# Nanobody variants against the bacterial protein OB1501

The starting design is a nanobody that sits against an arginine-rich patch of OB1501, a putative regulatory protein. All structures and binding effects here are computed, and none was measured.

Target: MNLSLINIGFGNVVSANRIISIVSPESAPIKRIITVARDNNKLVDATYGRRTRAVIITDSDHVVLSAVQPETVGQRVISNDEISDE

Starting design: EVQLVESGGRLVRTGGSLRLSCAASGDISNIEDMGWFRQAPGKEREVVAEISISSGSTHHADFVKGRFTISRDNAKNTVYLQMNSLKPEDTAVYYCAALLKSSDGNNLDHWGQGTQVTVSS

Co-folded model of the target and the binder:
Amino acid sequence: MNLSLINIGFGNVVSANRIISIVSPESAPIKRIITVARDNNKLVDATYGRRTRAVIITDSDHVVLSAVQPETVGQRVISNDEISDE
Amino acid sequence: EVQLVESGGRLVRTGGSLRLSCAASGDISNIEDMGWFRQAPGKEREVVAEISISSGSTHHADFVKGRFTISRDNAKNTVYLQMNSLKPEDTAVYYCAALLKSSDGNNLDHWGQGTQVTVSS
């Protein structure tokens, strides 16, 4: 199995191929997505009390909160994909 | 290089108020976040509050919500921590810290020297 895991801070990882989008938590629609995920027990808070910088939306509708910047998470996905063939 | 200078720490009575300041200077154009952390004797350094420089979005640790407020003055490149309803357990060295735009956010890139806050009974 070729499982690609992306570091999202504090020793936590997510499966790269399960990520749908990586967005900032600043807008009202994204904040509403977080609230809905929390209410449905699908919110994974991996910030360890730090400010949320990335909202990671997965194909199971789980929403993962990370203190790692969205651009950094995205770059880790890109770098993992470029390296995984070998 | 970024320099952070804290000021405002002093002795204050329980229930009192205090405002800490952190002035940023140097190569500040790449700062994404600034924040306040504290370390009491024998304890690990812990986050108190953070603010995004680009958006103004704030975050406060649960143990200070309703009592402390982080803010900034964009014209002076200064962030503040307004501390109200102080308790003896707030006694600590308070550090200003900054995160660069390219950093991952788990580890702060720059730290001030710290300012002592002491809350007496």
């Amino acid at each position: 199995m070729n499982l690609s895991l992306i570091n999202i801070g504090f020793g936590n990882v997510v499966s790269a191929n399960r990520i749908i989008s990586i967005v900032s938590p600043e807008s009202a629609p994204i904040k509403r997505i977080i609230t809905v995920a929390r209410d449905n027990n699908k919110l994974v808070d991996a910030t360890y009390g730090r400010r949320t910088r990335a909202v990671i939306i997965t194909d199971s509708d789980h929403v993962v909160l990370s203190a790692v910047q969205p651009e950094t998470v995205g770059q880790r996905v890109i770098s993992n994909d470029e390296i995984s063939d070998e | 290089e970024v320099q952070l200078v804290e000021s405002g720490g002093r002795l204050v009575r329980t229930g009192g108020s205090l405002r800490l300041s952190c002035a940023a200077s140097g190569d500040i154009s790449n700062i994404e976040d600034m924040g306040w952390f504290r370390q009491a004797p024998g304890k690990e350094r812990e986050v108190v509050a953070e603010i995004s420089i680009s958006s103004g979005s704030t975050h406060h640790a649960d143990f200070v919500k309703g009592r402390f407020t982080i803010s900034r003055d964009n014209a002076k490149n200064t962030v503040y921590l307004q501390m109200n309803s102080l308790k003896p357990e707030d006694t600590a060295v308070y550090y200003c810290a900054a995160l660069l735009k390219s950093s991952d956010g788990n580890n702060l890139d720059h730290w001030g020297q710290g300012t002592q806050v002491t809350v007496s009974s």

Numbering is sequential along each chain, not by an antibody scheme. The binder's Glu32, Asp33 and Glu50 form salt bridges within the target's cluster of Arg50, Arg51 and Arg53, while framework residues Phe37 and Val47 lie against target Arg50. CDR2 reaches target Glu26, and the CDR3 backbone hydrogen-bonds to target Gln69. Each variant is built from and compared with the working design, the best so far.

## The CDR loops around the arginine patch

Q: Binder Glu32, in CDR1, forms a salt bridge with target Arg51. Does the E32D variant hold on as well as before?

A: Yes, about as well, by prediction. The shorter Asp32 trades the salt bridge for a hydrogen bond to target Gln69, apparently an even exchange. Glu32 stays.

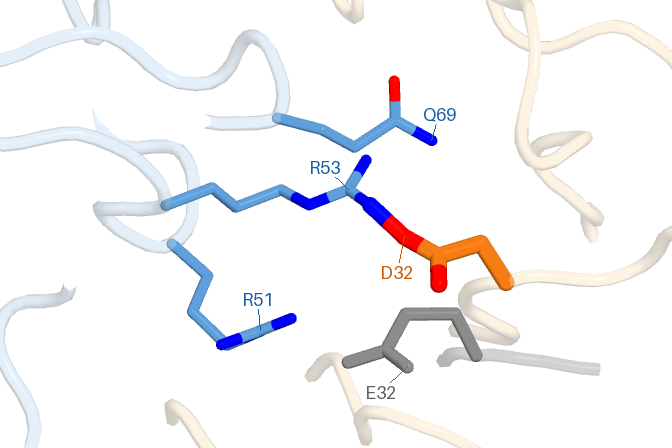
E32D near target Arg51, Arg53 and Gln69, with the old side chain gray, the new one orange and target residues blue. Throughout, dashed lines are the polar contacts of just the one model drawn; a bond that most other predictions lack is treated as absent in the text.

Q: Binder Ser55 grazes target Glu26, while binder Asp104 rests on target Val68 and pairs with Arg76. Does S55P/D104T compromise binding?

A: Yes, predicted binding is weaker, and no reliable pose emerges. Threonine removes a charge and proline restricts the CDR2 backbone, so either could be responsible. Neither is kept.

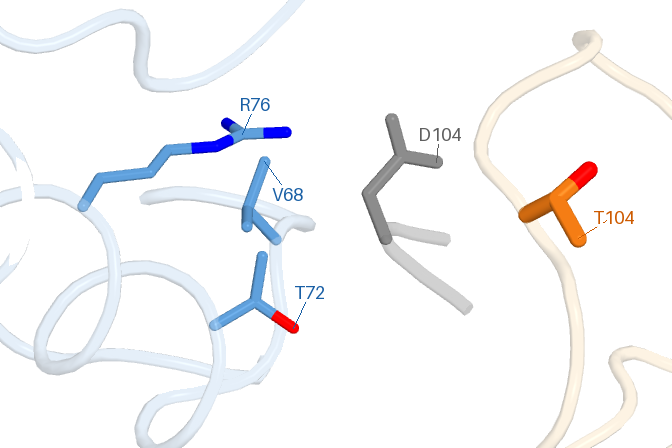
D104T laid onto the earlier design's pose, with target Val68, Thr72 and Arg76.

Q: Binder Asn106, in CDR3, lies against target Phe10. What would you expect N106L to do to binding?

A: Probably strengthen it. Leu106 contacts target Gly9, Phe10, Ala67 and Val68, a nonpolar patch that plausibly suits leucine better than an amide, and its backbone bonds to target Arg50. Elsewhere, binder Ser55 engages target Glu26, and binder Glu32 loses its salt bridge. N106L is carried forward.

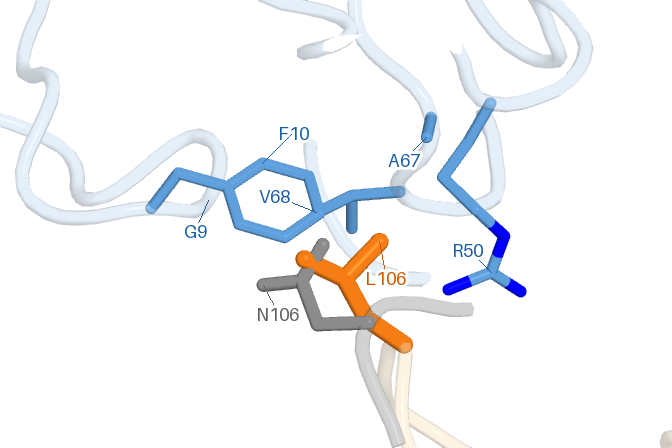
N106L with target Gly9, Phe10, Arg50, Ala67 and Val68.

Q: Binder Asp33, in CDR1, bridges target Arg51 and Arg53. Does the D33E variant hold on as well?

A: No, it is predicted to hold far less well, and it cannot be placed with confidence. The charge is unchanged, so the extra methylene probably misplaces the carboxylate. Asp33 stays.

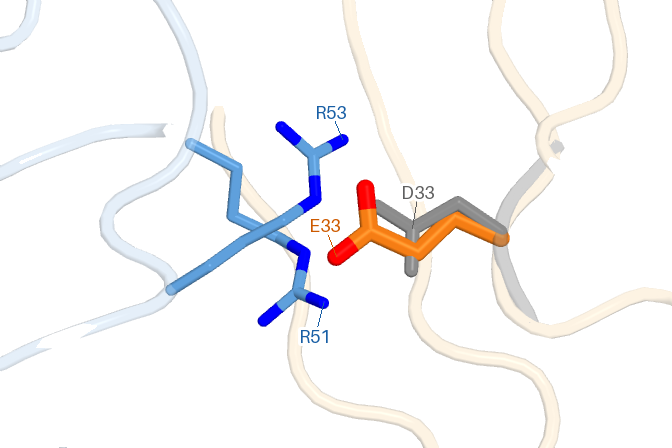
D33E laid onto the earlier design's pose, with target Arg51 and Arg53.

Q: Binder Ser102, in CDR3, has no consistent target contact. Does S102G compromise binding?

A: No, it strengthens modelled binding. The Gly102 backbone bonds to target Thr72, and that of binder Gly105 to target Arg53. Glycine's flexibility may let the loop settle closer. S102G joins the working design.

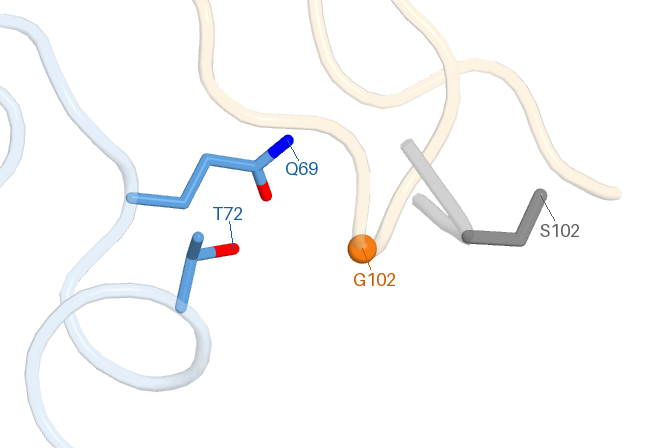
S102G with target Gln69 and Thr72.

Q: In this working design, binder Glu32 again pairs with target Arg51. What should E32Y do to binding?

A: It is expected to strengthen it. Tyr32 lies against target Arg53 and Gln69, although binder Leu106 loses touch with target Val68. The broad, polar-tipped ring seems to offer more than the salt bridge did. E32Y is kept.

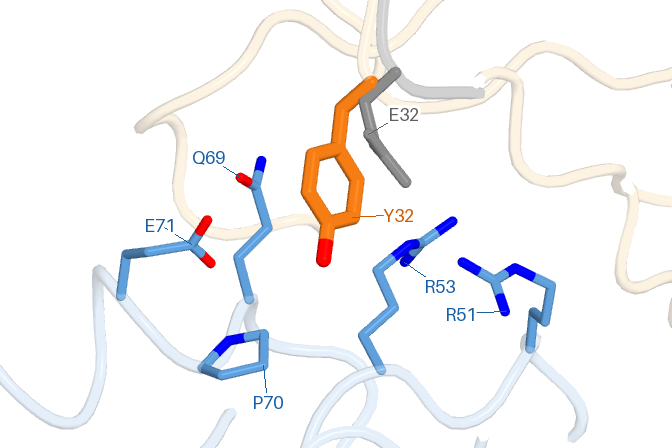
E32Y with target Arg51, Arg53, Gln69, Pro70 and Glu71.

## CDR3 and CDR2 beside target Arg50 and Arg51

Q: The backbone of binder Gly105 bonds to target Arg50 and Arg53. Does the G105P variant keep its hold?

A: Yes, its computed hold is about the same. Pro105 retains the Arg50 bond and meets target Ala67 and Val68. The Arg53 bond goes, as do backbone bonds from binder Ser103 and Leu106, so gains and losses may cancel. Gly105 stays.

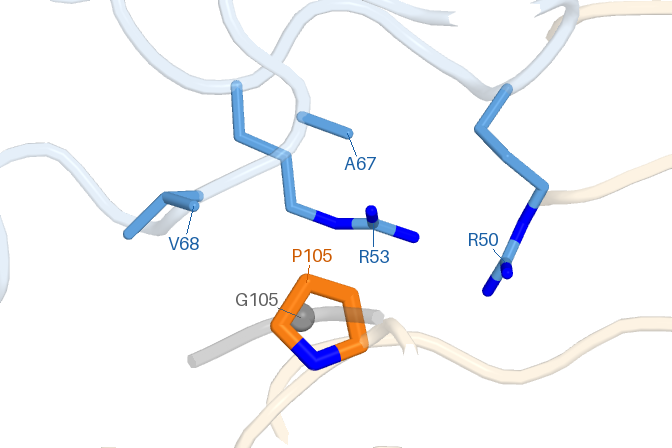
G105P with target Arg50, Arg53, Ala67 and Val68.

Q: Binder Glu50, in CDR2, lies against target Arg50 and Arg51, forms salt bridges with Arg50 and Arg53, and bonds to the Arg51 backbone. Does E50L compromise binding?

A: Yes, severely in the prediction, which yields no dependable pose. Leucine can supply neither the charge nor the side-chain hydrogen bond, probably leaving the arginines without a central partner. Glu50 stays.

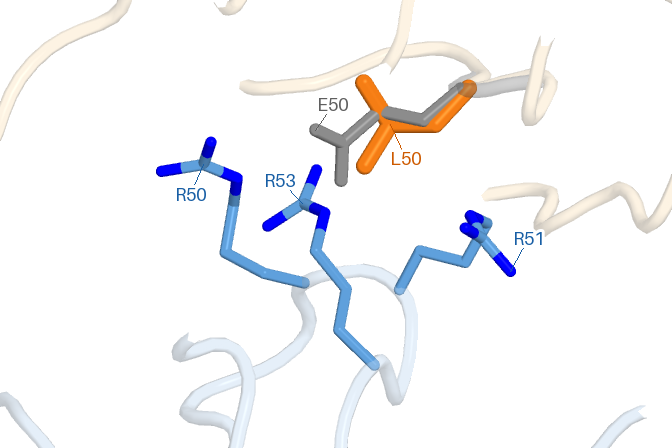
E50L laid onto the earlier design's pose, with target Arg50, Arg51 and Arg53.

Q: Binder Gly105 reaches target Arg50 and Arg53 through its backbone. What would you expect of G105I?

A: Probably little change in binding. Ile105 rests on target Arg50, Ala67 and Val68, but backbone bonds from binder positions 103, 105 and 106 are lost, along with Leu106's contact with target Gly9. As with proline, packing seems only to offset the losses. Gly105 is retained.

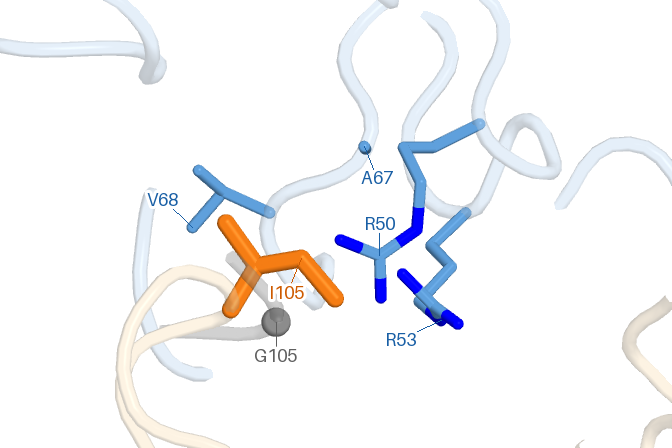
G105I with target Arg50, Arg53, Ala67 and Val68.

Q: Binder Ser52, in CDR2, just brushes target Glu26 and Arg51. Does the S52L variant hold on as well?

A: No, its predicted hold is weaker. Leu52 contacts target Glu26, and binder Ser57 and Thr58 gain bonds to target Arg51. However, binder Asp33 loses its bridge to that arginine, and binder Glu50 and Ser55 lose some packing. The added bulk may push Arg51 away from a better partner. Ser52 stays.

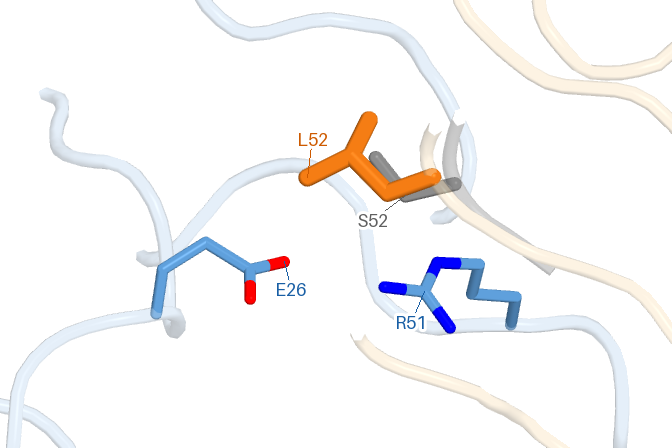
S52L with target Glu26 and Arg51.

## CDR1 and CDR3 around target Arg53 and Gln69

Q: Binder Tyr32 rests against target Arg53 and Gln69. Does Y32L compromise binding?

A: Yes, modelled binding falls sharply, and the pose is uncertain. Leucine has neither tyrosine's ring nor the earlier acids' charge, and probably suits this polar surface poorly. Tyr32 stays.

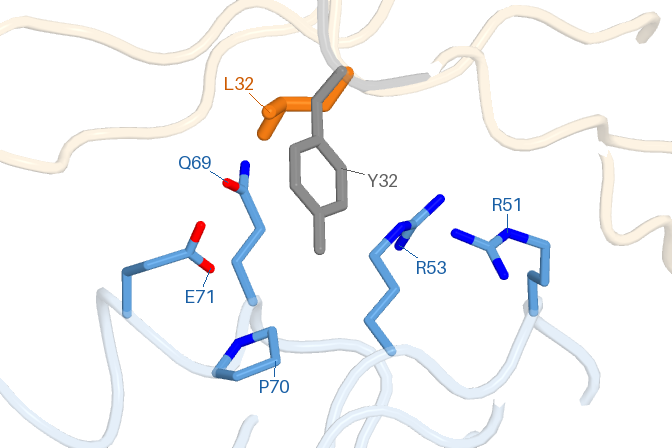
Y32L laid onto the earlier design's pose, with target Arg51, Arg53, Gln69, Pro70 and Glu71.

Q: Binder Ser103, in CDR3, bonds through its backbone to target Gln69 and Thr72. What would you expect S103R to do?

A: Probably nothing to binding. Arg103 makes the same backbone bonds, suggesting that the side chain matters little here. Ser103 stays.

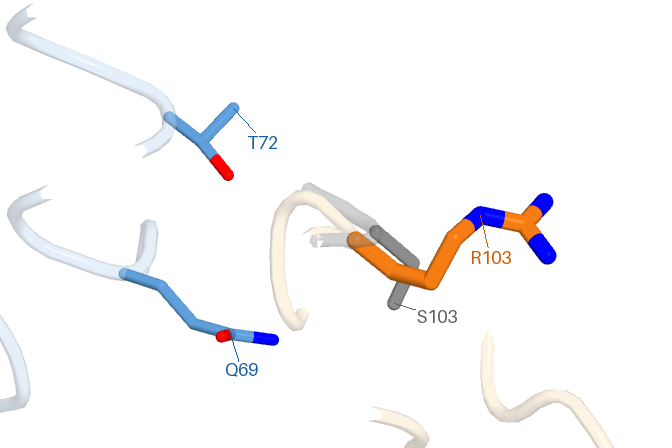
S103R with target Gln69 and Thr72.

Q: In CDR3, the Gly102 backbone bonds to target Gln69 and Thr72, and Leu108 skims target Arg50. Does the G102Y/L108I variant still hold on as well?

A: Yes, and it is predicted to hold better. Tyr102 keeps the Gln69 bond and lies against target Glu71, while Ile108 still only skims Arg50. Binder Gly105 gains a backbone-to-backbone bond with target Gln69, and binder Leu106 gains contact with target Ala67 but loses Gly9. Bonds to target Thr72 disappear, as does binder Leu99's contact with Gln69. The loop appears to reseat, though neither substitution can be credited alone. Both are kept.

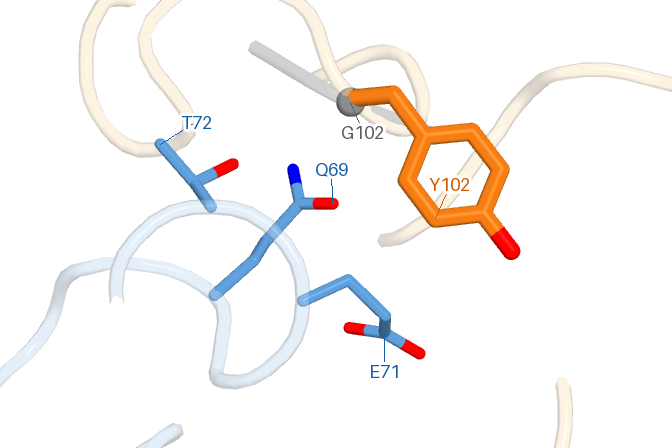
G102Y with target Gln69, Glu71 and Thr72.

Q: Binder Tyr32 still contacts target Arg53 and Gln69. Does Y32H compromise binding?

A: Yes, greatly by computation, with no trustworthy pose. Histidine's smaller ring may fail to span the two target residues. Tyr32 is retained.

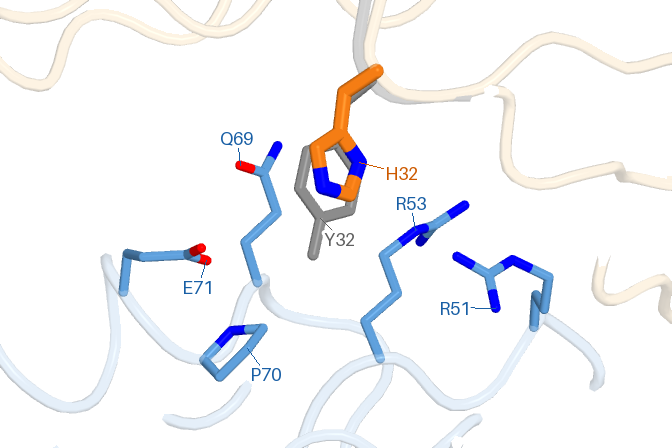
Y32H laid onto the earlier design's pose, with target Arg51, Arg53, Gln69, Pro70 and Glu71.

Q: Binder Asp33 pairs with target Arg51 and Arg53. What should D33M do to binding?

A: It is expected to weaken it greatly, and no convincing pose is found. Methionine cannot form salt bridges. Together with D33E, this suggests that both charge and short reach matter. Asp33 stays.

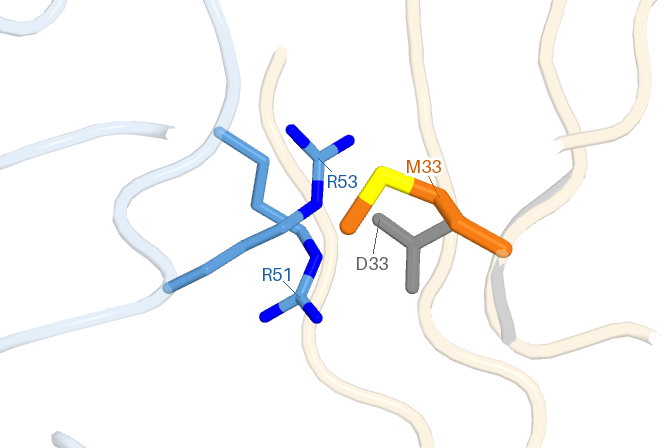
D33M laid onto the earlier design's pose, with target Arg51 and Arg53.

Q: Y32F removes the hydroxyl from binder Tyr32, which sits against target Arg53 and Gln69. Does this variant hold on as well?

A: No, its predicted hold is far weaker. Phe32 keeps contact with Gln69 but loses Arg53. The hydroxyl may help seat the ring near the arginines, though the contacts do not fully explain so large a drop. Tyr32 stays.

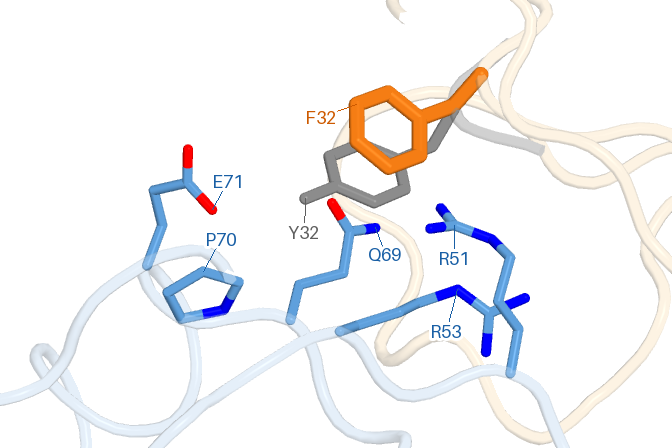
Y32F with target Arg51, Arg53, Gln69, Pro70 and Glu71.

## The whole interface

The best design of the series carries E32Y/S102Y/N106L/L108I and is predicted to bind far better than the start, with a confidently modelled interface.

Final design: EVQLVESGGRLVRTGGSLRLSCAASGDISNIYDMGWFRQAPGKEREVVAEISISSGSTHHADFVKGRFTISRDNAKNTVYLQMNSLKPEDTAVYYCAALLKYSDGLNIDHWGQGTQVTVSS

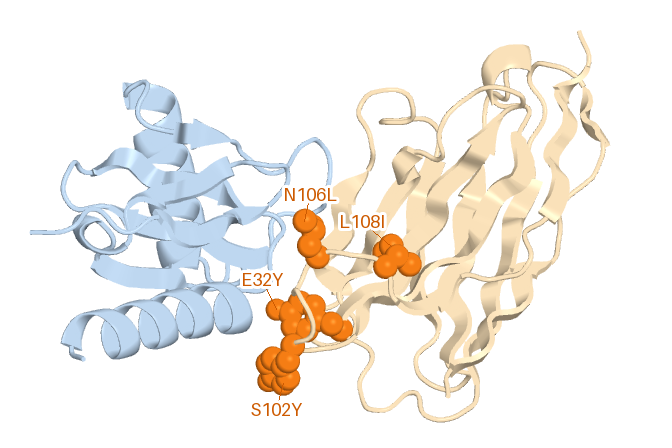
The final complex, with the target pale blue, the binder pale orange and side chains that differ from the start as orange spheres.

The predictions favor a binder that meets the target's three clustered arginines with two acids, a short aspartate at position 33 and a glutamate at 50. Binder Phe37, Val47, His59 and Leu99 pack around those arginines, though their importance is untested. Position 32 does best with tyrosine against target Arg53 and Gln69, and position 106 with leucine on target Phe10, Ala67 and Val68.

CDR3 meets target Gln69 through its backbone and tolerates the substitutions tried at 103 and 105 without gain. At 102, glycine improves on serine, and tyrosine does better still when accompanied by Ile108.

The predictions argue against neutralizing either key acid, lengthening Asp33, replacing Tyr32 with leucine, histidine or phenylalanine, crowding position 52 with leucine, or combining Pro55 with Thr104.